# Side-chain substitutions in a minibinder against a SiaC family protein

The target is a Bacteroidales protein containing a SiaC family regulatory phosphoprotein domain, and the sequence here may be just one domain of it. The binding site is mostly helical, with adjoining loops.

Target sequence: MNPLILQASSSTPYIDFNPNENRLTISGYSRPENVRDFYIPILDWLENYRNELKDKKEKEEQIQPIEFDFKFVYFNSSSAKFLYDIIILLNQIQKDGIPLTINWYYDKDDSEFREAGEDLSELAQVTFNFVVYQ

Starting binder, 80 residues: NKSKVERAIELAEEKGKEYAKNPDDDGEEEIDEIEEEIGEPLTDQERRMIAISLLPAARGDKRFFKRAREILIRKQKKNQ

The predicted pose of the binder on its target:
Amino acid sequence: MNPLILQASSSTPYIDFNPNENRLTISGYSRPENVRDFYIPILDWLENYRNELKDKKEKEEQIQPIEFDFKFVYFNSSSAKFLYDIIILLNQIQKDGIPLTINWYYDKDDSEFREAGEDLSELAQVTFNFVVYQ
Amino acid sequence: NKSKVERAIELAEEKGKEYAKNPDDDGEEEIDEIEEEIGEPLTDQERRMIAISLLPAARGDKRFFKRAREILIRKQKKNQ
Repeated sequence: MNPLILQASSSTPYIDFNPNENRLTISGYSRPENVRDFYIPILDWLENYRNELKDKKEKEEQIQPIEFDFKFVYFNSSSAKFLYDIIILLNQIQKDGIPLTINWYYDKDDSEFREAGEDLSELAQVTFNFVVYQ
Repeated sequence: NKSKVERAIELAEEKGKEYAKNPDDDGEEEIDEIEEEIGEPLTDQERRMIAISLLPAARGDKRFFKRAREILIRKQKKNQ
């Protein structure tokens, strides 16, 4: 399927979902004026991606491990709701038997942001790999 | 003697039922109402957890509320 690439704005994060590289990245700052208009297409893309991966697995095609990177600087409460939905969908891909790692990036000097990832991981009951920035 | 975060989670459980009736609702009005009713400002992480909680309230996920409450209470104790 085609990549999903959305440029960052002052209120929306950068999206670089590149299935050919087995790497999906969301990064930057999230406080969209219309949070549904921004995130619903992202969730739709991920659902279609899940369906394609399930088809490959059923056909016994080889699936390389997938990396999903959360590289946020900040996100607001309405974004958090949709990020939770993304996390649940990623866990469904994992439960389909597809190798996928969720990476939560944090600044070494921002322990509260690391804790935000730990809280989401515990709340969703989904394991994250925590990765420090510089 | 309930803390700020315990009161907030209980209100989110109540308001989630109304939230679920409107699929276009982003939940910000419900969170603002909770903050007003509590009478104390919510931190960014508290608002995030409350926003996430509104959807499970519509589904009746009692284990979700237990997890959310435990997380927020633990964080509050660390700040004391």

The site combines a hydrophobic patch (A80, Y84, L123), an acidic stretch (E115, E118, D119, E122) and a loop (Y74 to N76) leading into S77 and S78. The binder covers it mainly with helices 3 and 4.

All structures and binding changes below come from computational prediction, not from experiments. Each mutant is built on and compared with the current lead, initially the starting binder, and substitutions are always in the binder.

## Mutant 1: D44E+K75R

D44 in helix 3 only grazes target Y74, while K75 in helix 4 forms salt bridges with target E115 and D119. The pair is predicted to strengthen binding and becomes the current lead. E44 hydrogen-bonds to Y74 and rests against it. R75 keeps both bridges, adds one to target E118 and hydrogen-bonds to the E115 backbone. Extra reach may help at either position.

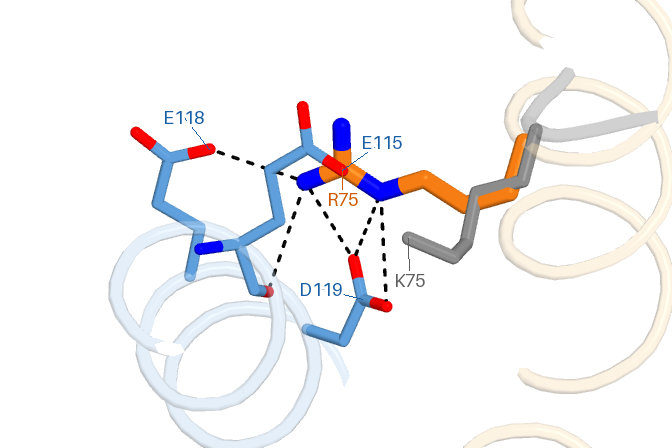
K75R beside target E115, E118 and D119, with the old side chain gray, the new one orange and target residues blue. Dashes in these pictures mark polar contacts in a single prediction; the discussion ignores those that don't recur across predictions.

## Mutant 2: F64K+E70K

In helix 4, F64 lies against target Y84 and L123, and E70 has no consistent partner. Predicted affinity hardly moves, so the current lead stays. K64 touches the same two residues, perhaps using its methylene chain in place of the ring, and K70 stays off the target.

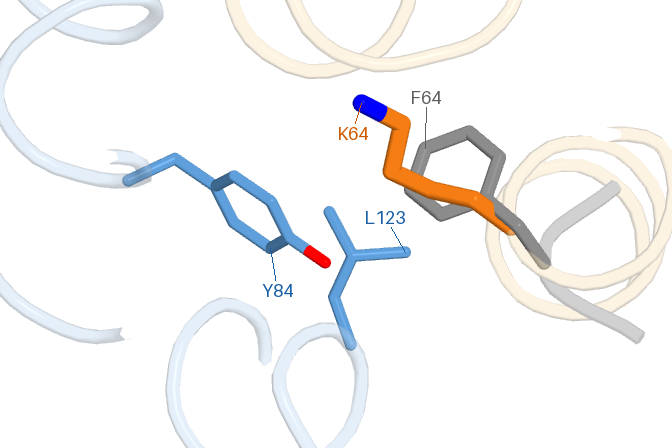
F64K with target Y84 and L123.

## Mutant 3: F64K

Here the ring touching target Y84 and L123 is replaced on its own. Binding is expected to stay about the same, and the substitution is not kept. Lysine again covers both residues, suggesting that this position needs no aromatic ring.

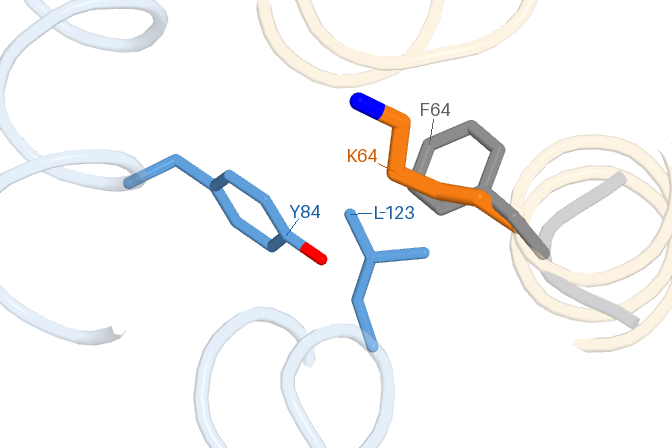
F64K alone, near target Y84 and L123.

## Mutant 4: I71K

I71 in helix 4 nestles among target D119, E122 and L123. Lysine is predicted to destabilize the complex severely and is dropped. It forms salt bridges with both acids but leaves L123, and binder Q45 loses its hold on target A116 and D119. The ion pairs apparently cannot replace a snug nonpolar fit.

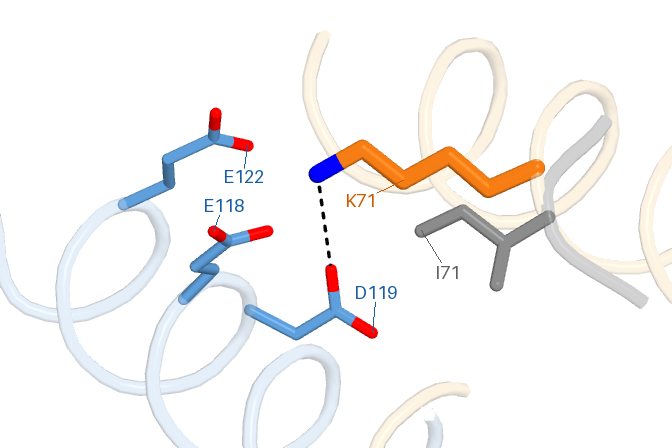
I71K with target E118, D119 and E122, the old binder overlaid on the new pose.

## Mutant 5: Y19I+I52L

Y19 in helix 1 hydrogen-bonds to target K81, and I52 in helix 3 sits on target A80, Y84 and L123. This mutant is expected to reduce affinity and is set aside. I19 has no hydroxyl and loses K81, while L52 keeps isoleucine's partners and adds target L120. The missing bond, the altered branching or both could be responsible.

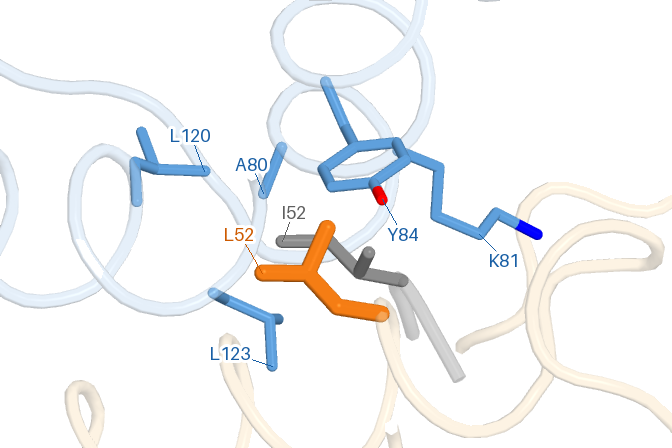
I52L among target A80, K81, Y84, L120 and L123.

## Mutant 6: F64W+R74K

F64 contacts target Y84 and L123, and R74, further along helix 4, pairs with target E122. Together the substitutions are predicted to weaken binding, so neither is kept. Yet W64 retains its neighbors and hydrogen-bonds to Y84, and K74 still bridges to E122. These contacts don't explain the result, though elsewhere binder D24 loses its bridge to target R36.

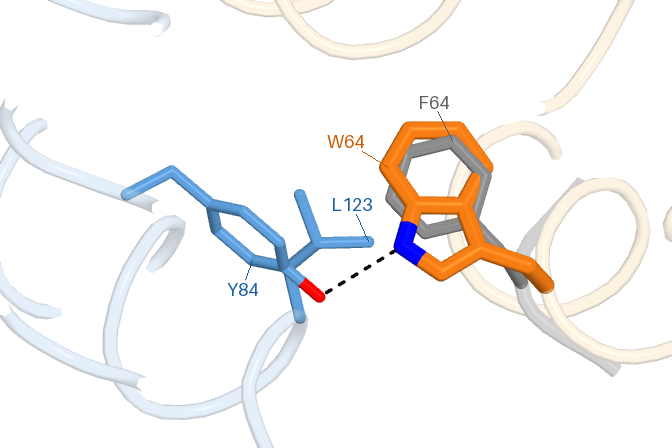
F64W against target Y84 and L123.

## Mutant 7: D24N

D24, in a binder loop, forms a salt bridge with target R36. The substitution is predicted to stabilize the complex and joins the current lead. N24 makes a hydrogen bond to R36 instead. A neutral amide may cost less to desolvate or suit this acidic loop better, but the contacts alone don't show why.

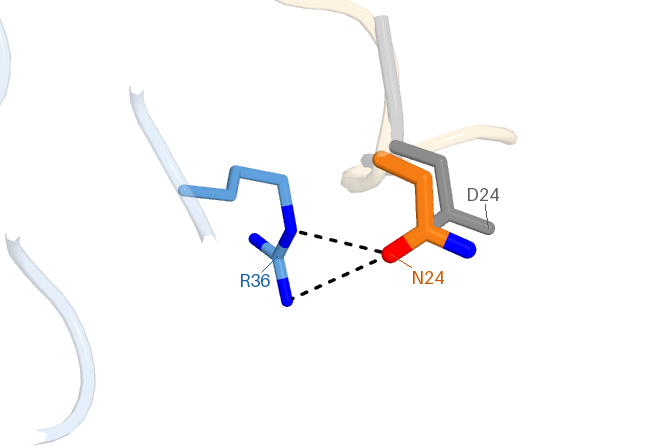
D24N next to target R36.

## Mutant 8: I52L

This time I52, which touches target A80, Y84 and L123, changes by itself. Leucine is expected to reduce affinity sharply, and isoleucine stays. L52 keeps Y84 and L123 but loses A80. Since it retained A80 in mutant 5, the broader inference is that isoleucine's β-branched shape fits this patch better.

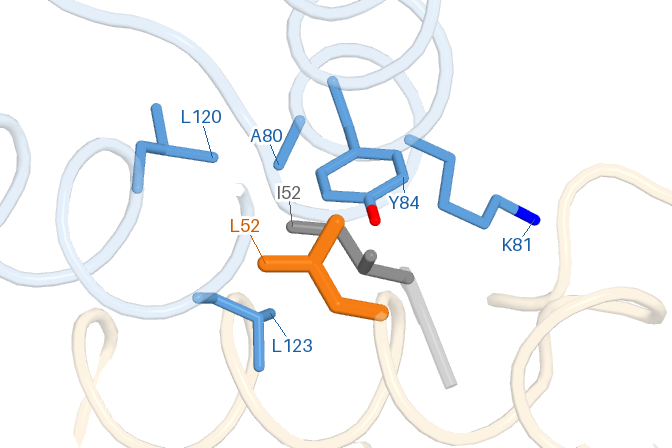
I52L alone, with target A80, K81, Y84, L120 and L123.

## Mutant 9: P56L+F64K

P56 in helix 3 makes no lasting target contact, while F64 leans on target Y84 and L123. The combination is expected to enhance affinity, and both substitutions are carried forward. L56 now covers Y84 and L123, K64 hydrogen-bonds to the target A124 backbone, and binder R59 gains a bridge to target D85. F64K alone was neutral earlier, which points to leucine filling the patch or regularizing the helix, though the two may cooperate.

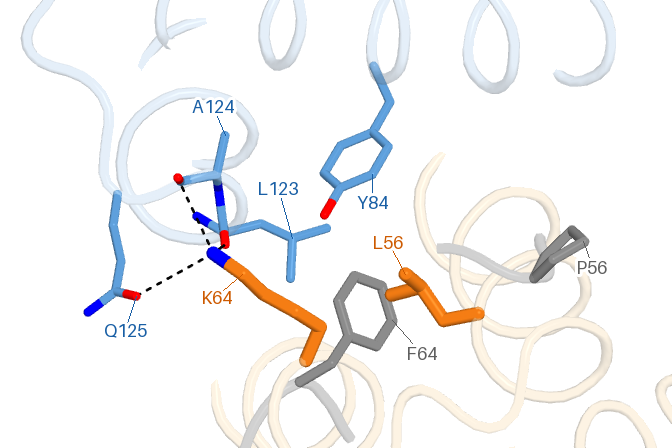
P56L+F64K with target Y84, L123, A124 and Q125.

## Mutant 10: E28R+I31L

In helix 2, E28 touches target N76 and hydrogen-bonds to S77 and S78, while I31 just brushes S77. The pair is predicted to leave binding essentially unchanged and is not adopted. R28 only skims target P32, E33 and S78, and L31 still brushes S77. The lost hydrogen bonds may be worth little more than bonds to water.

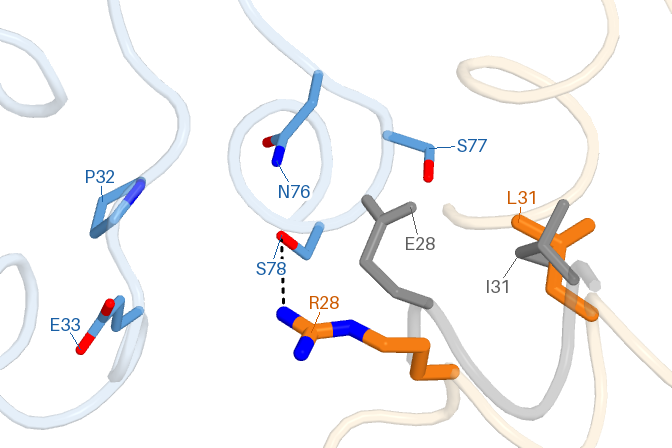
E28R+I31L near target P32, E33, N76, S77 and S78.

## Mutant 11: R47L+R67N

R47 in helix 3 scarcely reaches target S77, whereas R67 in helix 4 lies along target L123 and Q125. This mutant is predicted to weaken binding greatly and is discarded. Neither new residue holds a contact, the binder shifts, and its E28 loses hydrogen bonds to target S77 and S78. Shortening R67 is a plausible cause, but the pair doesn't isolate it.

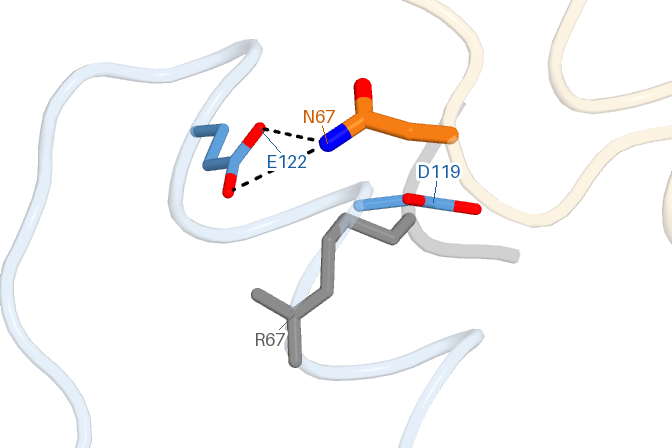
R67N with target D119 and E122, the old binder overlaid on the new pose.

## Mutant 12: I71R

I71 still fits against target D119, E122 and L123. Arginine is predicted to destabilize the complex markedly, so the current lead stands. Like lysine, it bridges to both acids and gives up L123. Despite its acidic surroundings, this position seems to prefer a compact hydrophobic residue.

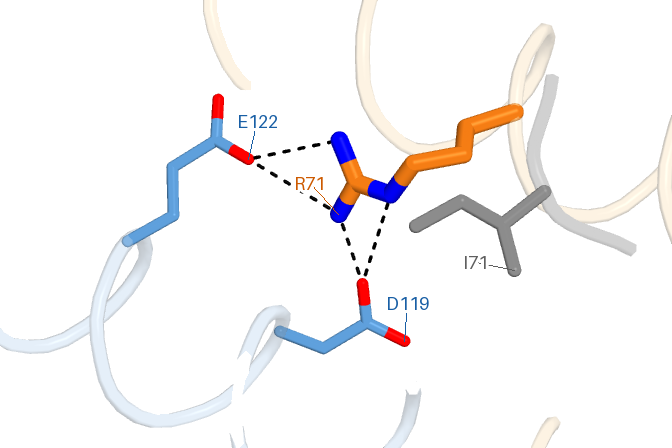
I71R with target D119 and E122, the old binder superimposed on the new pose.

## Mutant 13: E44D+L56P

Both positions revert to their starting residues, replacing the E44 that bonds to target Y74 and the L56 that covers target Y84 and L123. The reversal is expected to reduce affinity substantially and is rejected. D44 hardly reaches Y74, and P56 leaves the patch. Lost reach, lost packing and proline's strain on a helix could all contribute.

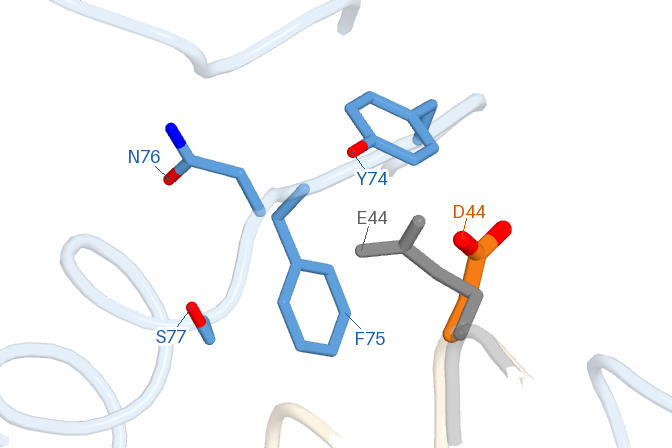
E44D beside target Y74, F75, N76 and S77.

## Mutant 14: G27D+I71R

Loop residue G27 lightly touches target K81, and I71 contacts target D119, E122 and L123. These substitutions are predicted to weaken binding and are left behind. D27 bridges to K81 and meets target S78, while R71 keeps isoleucine's neighbors and bridges to D119. With L123 still in contact, the cost may lie in partly burying a charge at 71, although D27's share is unknown.

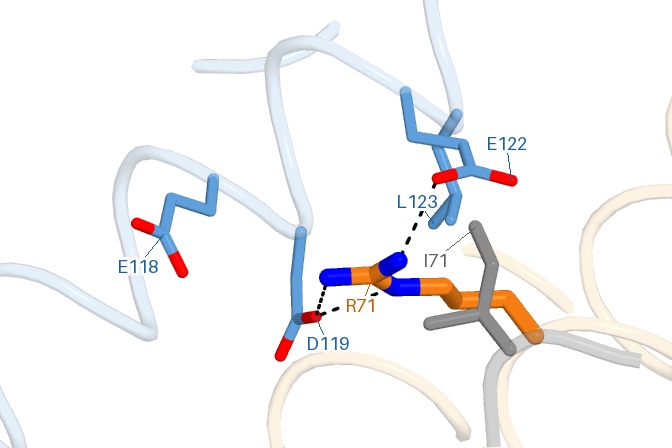
I71R among target E118, D119, E122 and L123.

## Mutant 15: R48E+R63K

R48 in helix 3 hydrogen-bonds to the target F75 backbone and rests on F75 and A80. R63 in helix 4 has no regular partner. The mutant is predicted to destabilize the complex and is not kept. E48 preserves the packing but loses the bond, and K63 stays unengaged. Glutamate's inability to donate that hydrogen bond is a likely factor.

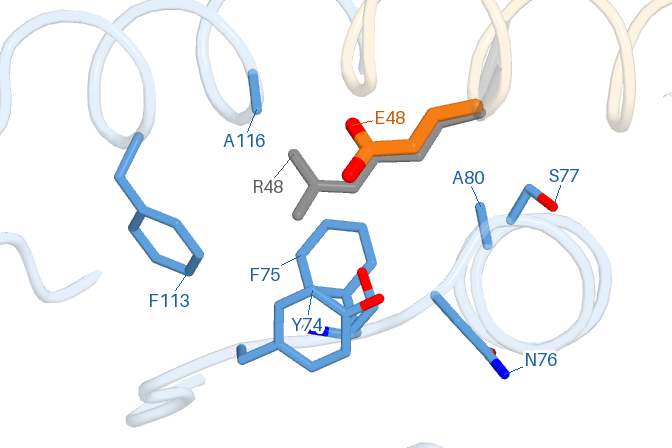
R48E with target Y74, F75, N76, S77, A80, F113 and A116.

## Mutant 16: R48L+L55Y

R48 engages target F75 and A80, and L55, also in helix 3, touches target K81. This pair is expected to reduce affinity steeply, leaving the current lead in place. L48 contacts target F75 and L120 without the backbone bond, and binder E44 loses its bond to target Y74. Y55 keeps K81 and bonds to target D85. Losing arginine again looks costly, though tyrosine's bulk may also hurt.

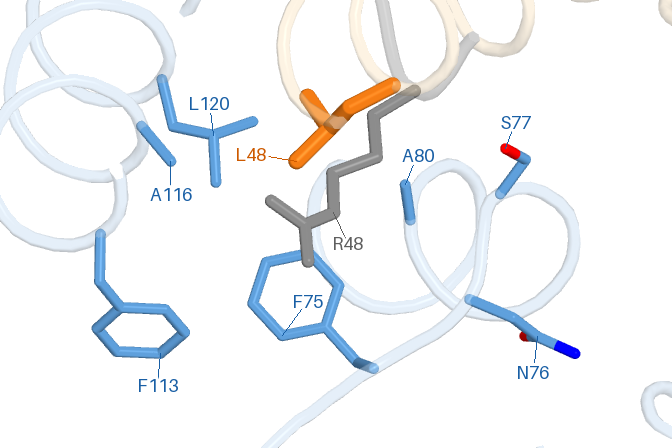
R48L with target F75, N76, S77, A80, F113, A116 and L120.

## Mutant 17: R47A

R47 makes only glancing contact with target S77. Alanine is predicted to have little effect on binding and is not adopted. It grazes S77 too, so the long side chain appears dispensable, which makes R67N the stronger suspect in mutant 11. Binder E28 loses the same hydrogen bonds here as there, with no evident penalty.

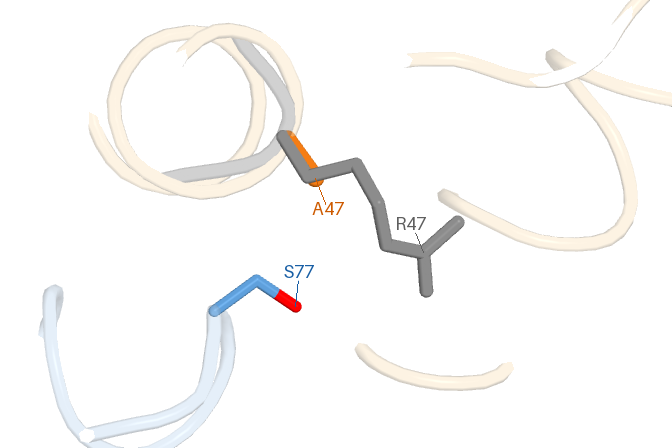
R47A beside target S77.

## The final design

The best design is mutant 9, which carries D24N+D44E+P56L+F64K+K75R. Together these substitutions are predicted to strengthen binding greatly over the start.

Final sequence: NKSKVERAIELAEEKGKEYAKNPNDDGEEEIDEIEEEIGEPLTEQERRMIAISLLLAARGDKRKFKRAREILIRRQKKNQ

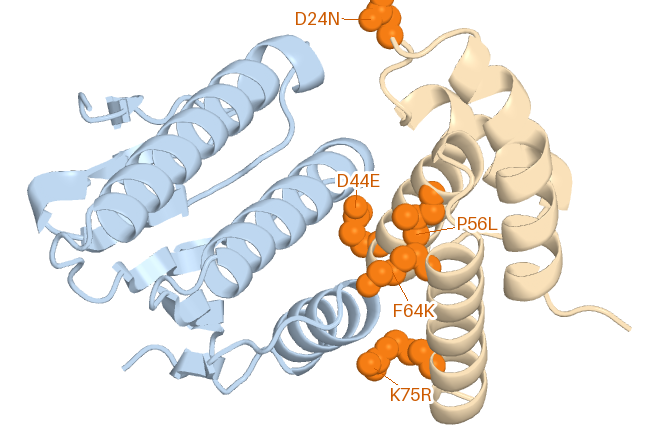
The final complex, with the target pale blue, the binder pale orange and side chains that differ from the start as orange spheres.

## What this target wants from a binder

The predictions favor a closely fitted aliphatic core over target A80, Y84 and L123, with isoleucine at binder positions 52 and 71 and leucine at 56. They disfavor leucine at 52, lysine or arginine at 71 even when salt bridges form, and probably proline at 56.

Around that core, they favor long polar side chains on the binder: E44 reaching target Y74, R48 bonding to the F75 backbone, R67 lying across L123 and Q125, and R74 and R75 facing the acidic stretch. Shortening these or removing the donor at 48 looks risky, although that evidence comes from paired substitutions. In the binder loop, asparagine is preferred to aspartate at 24.

Binder positions 28, 31, 47 and 70 appear tolerant, and 64 accepts lysine as readily as phenylalanine. Overall, the predictions favor keeping the core nonpolar and placing charged partners around its rim.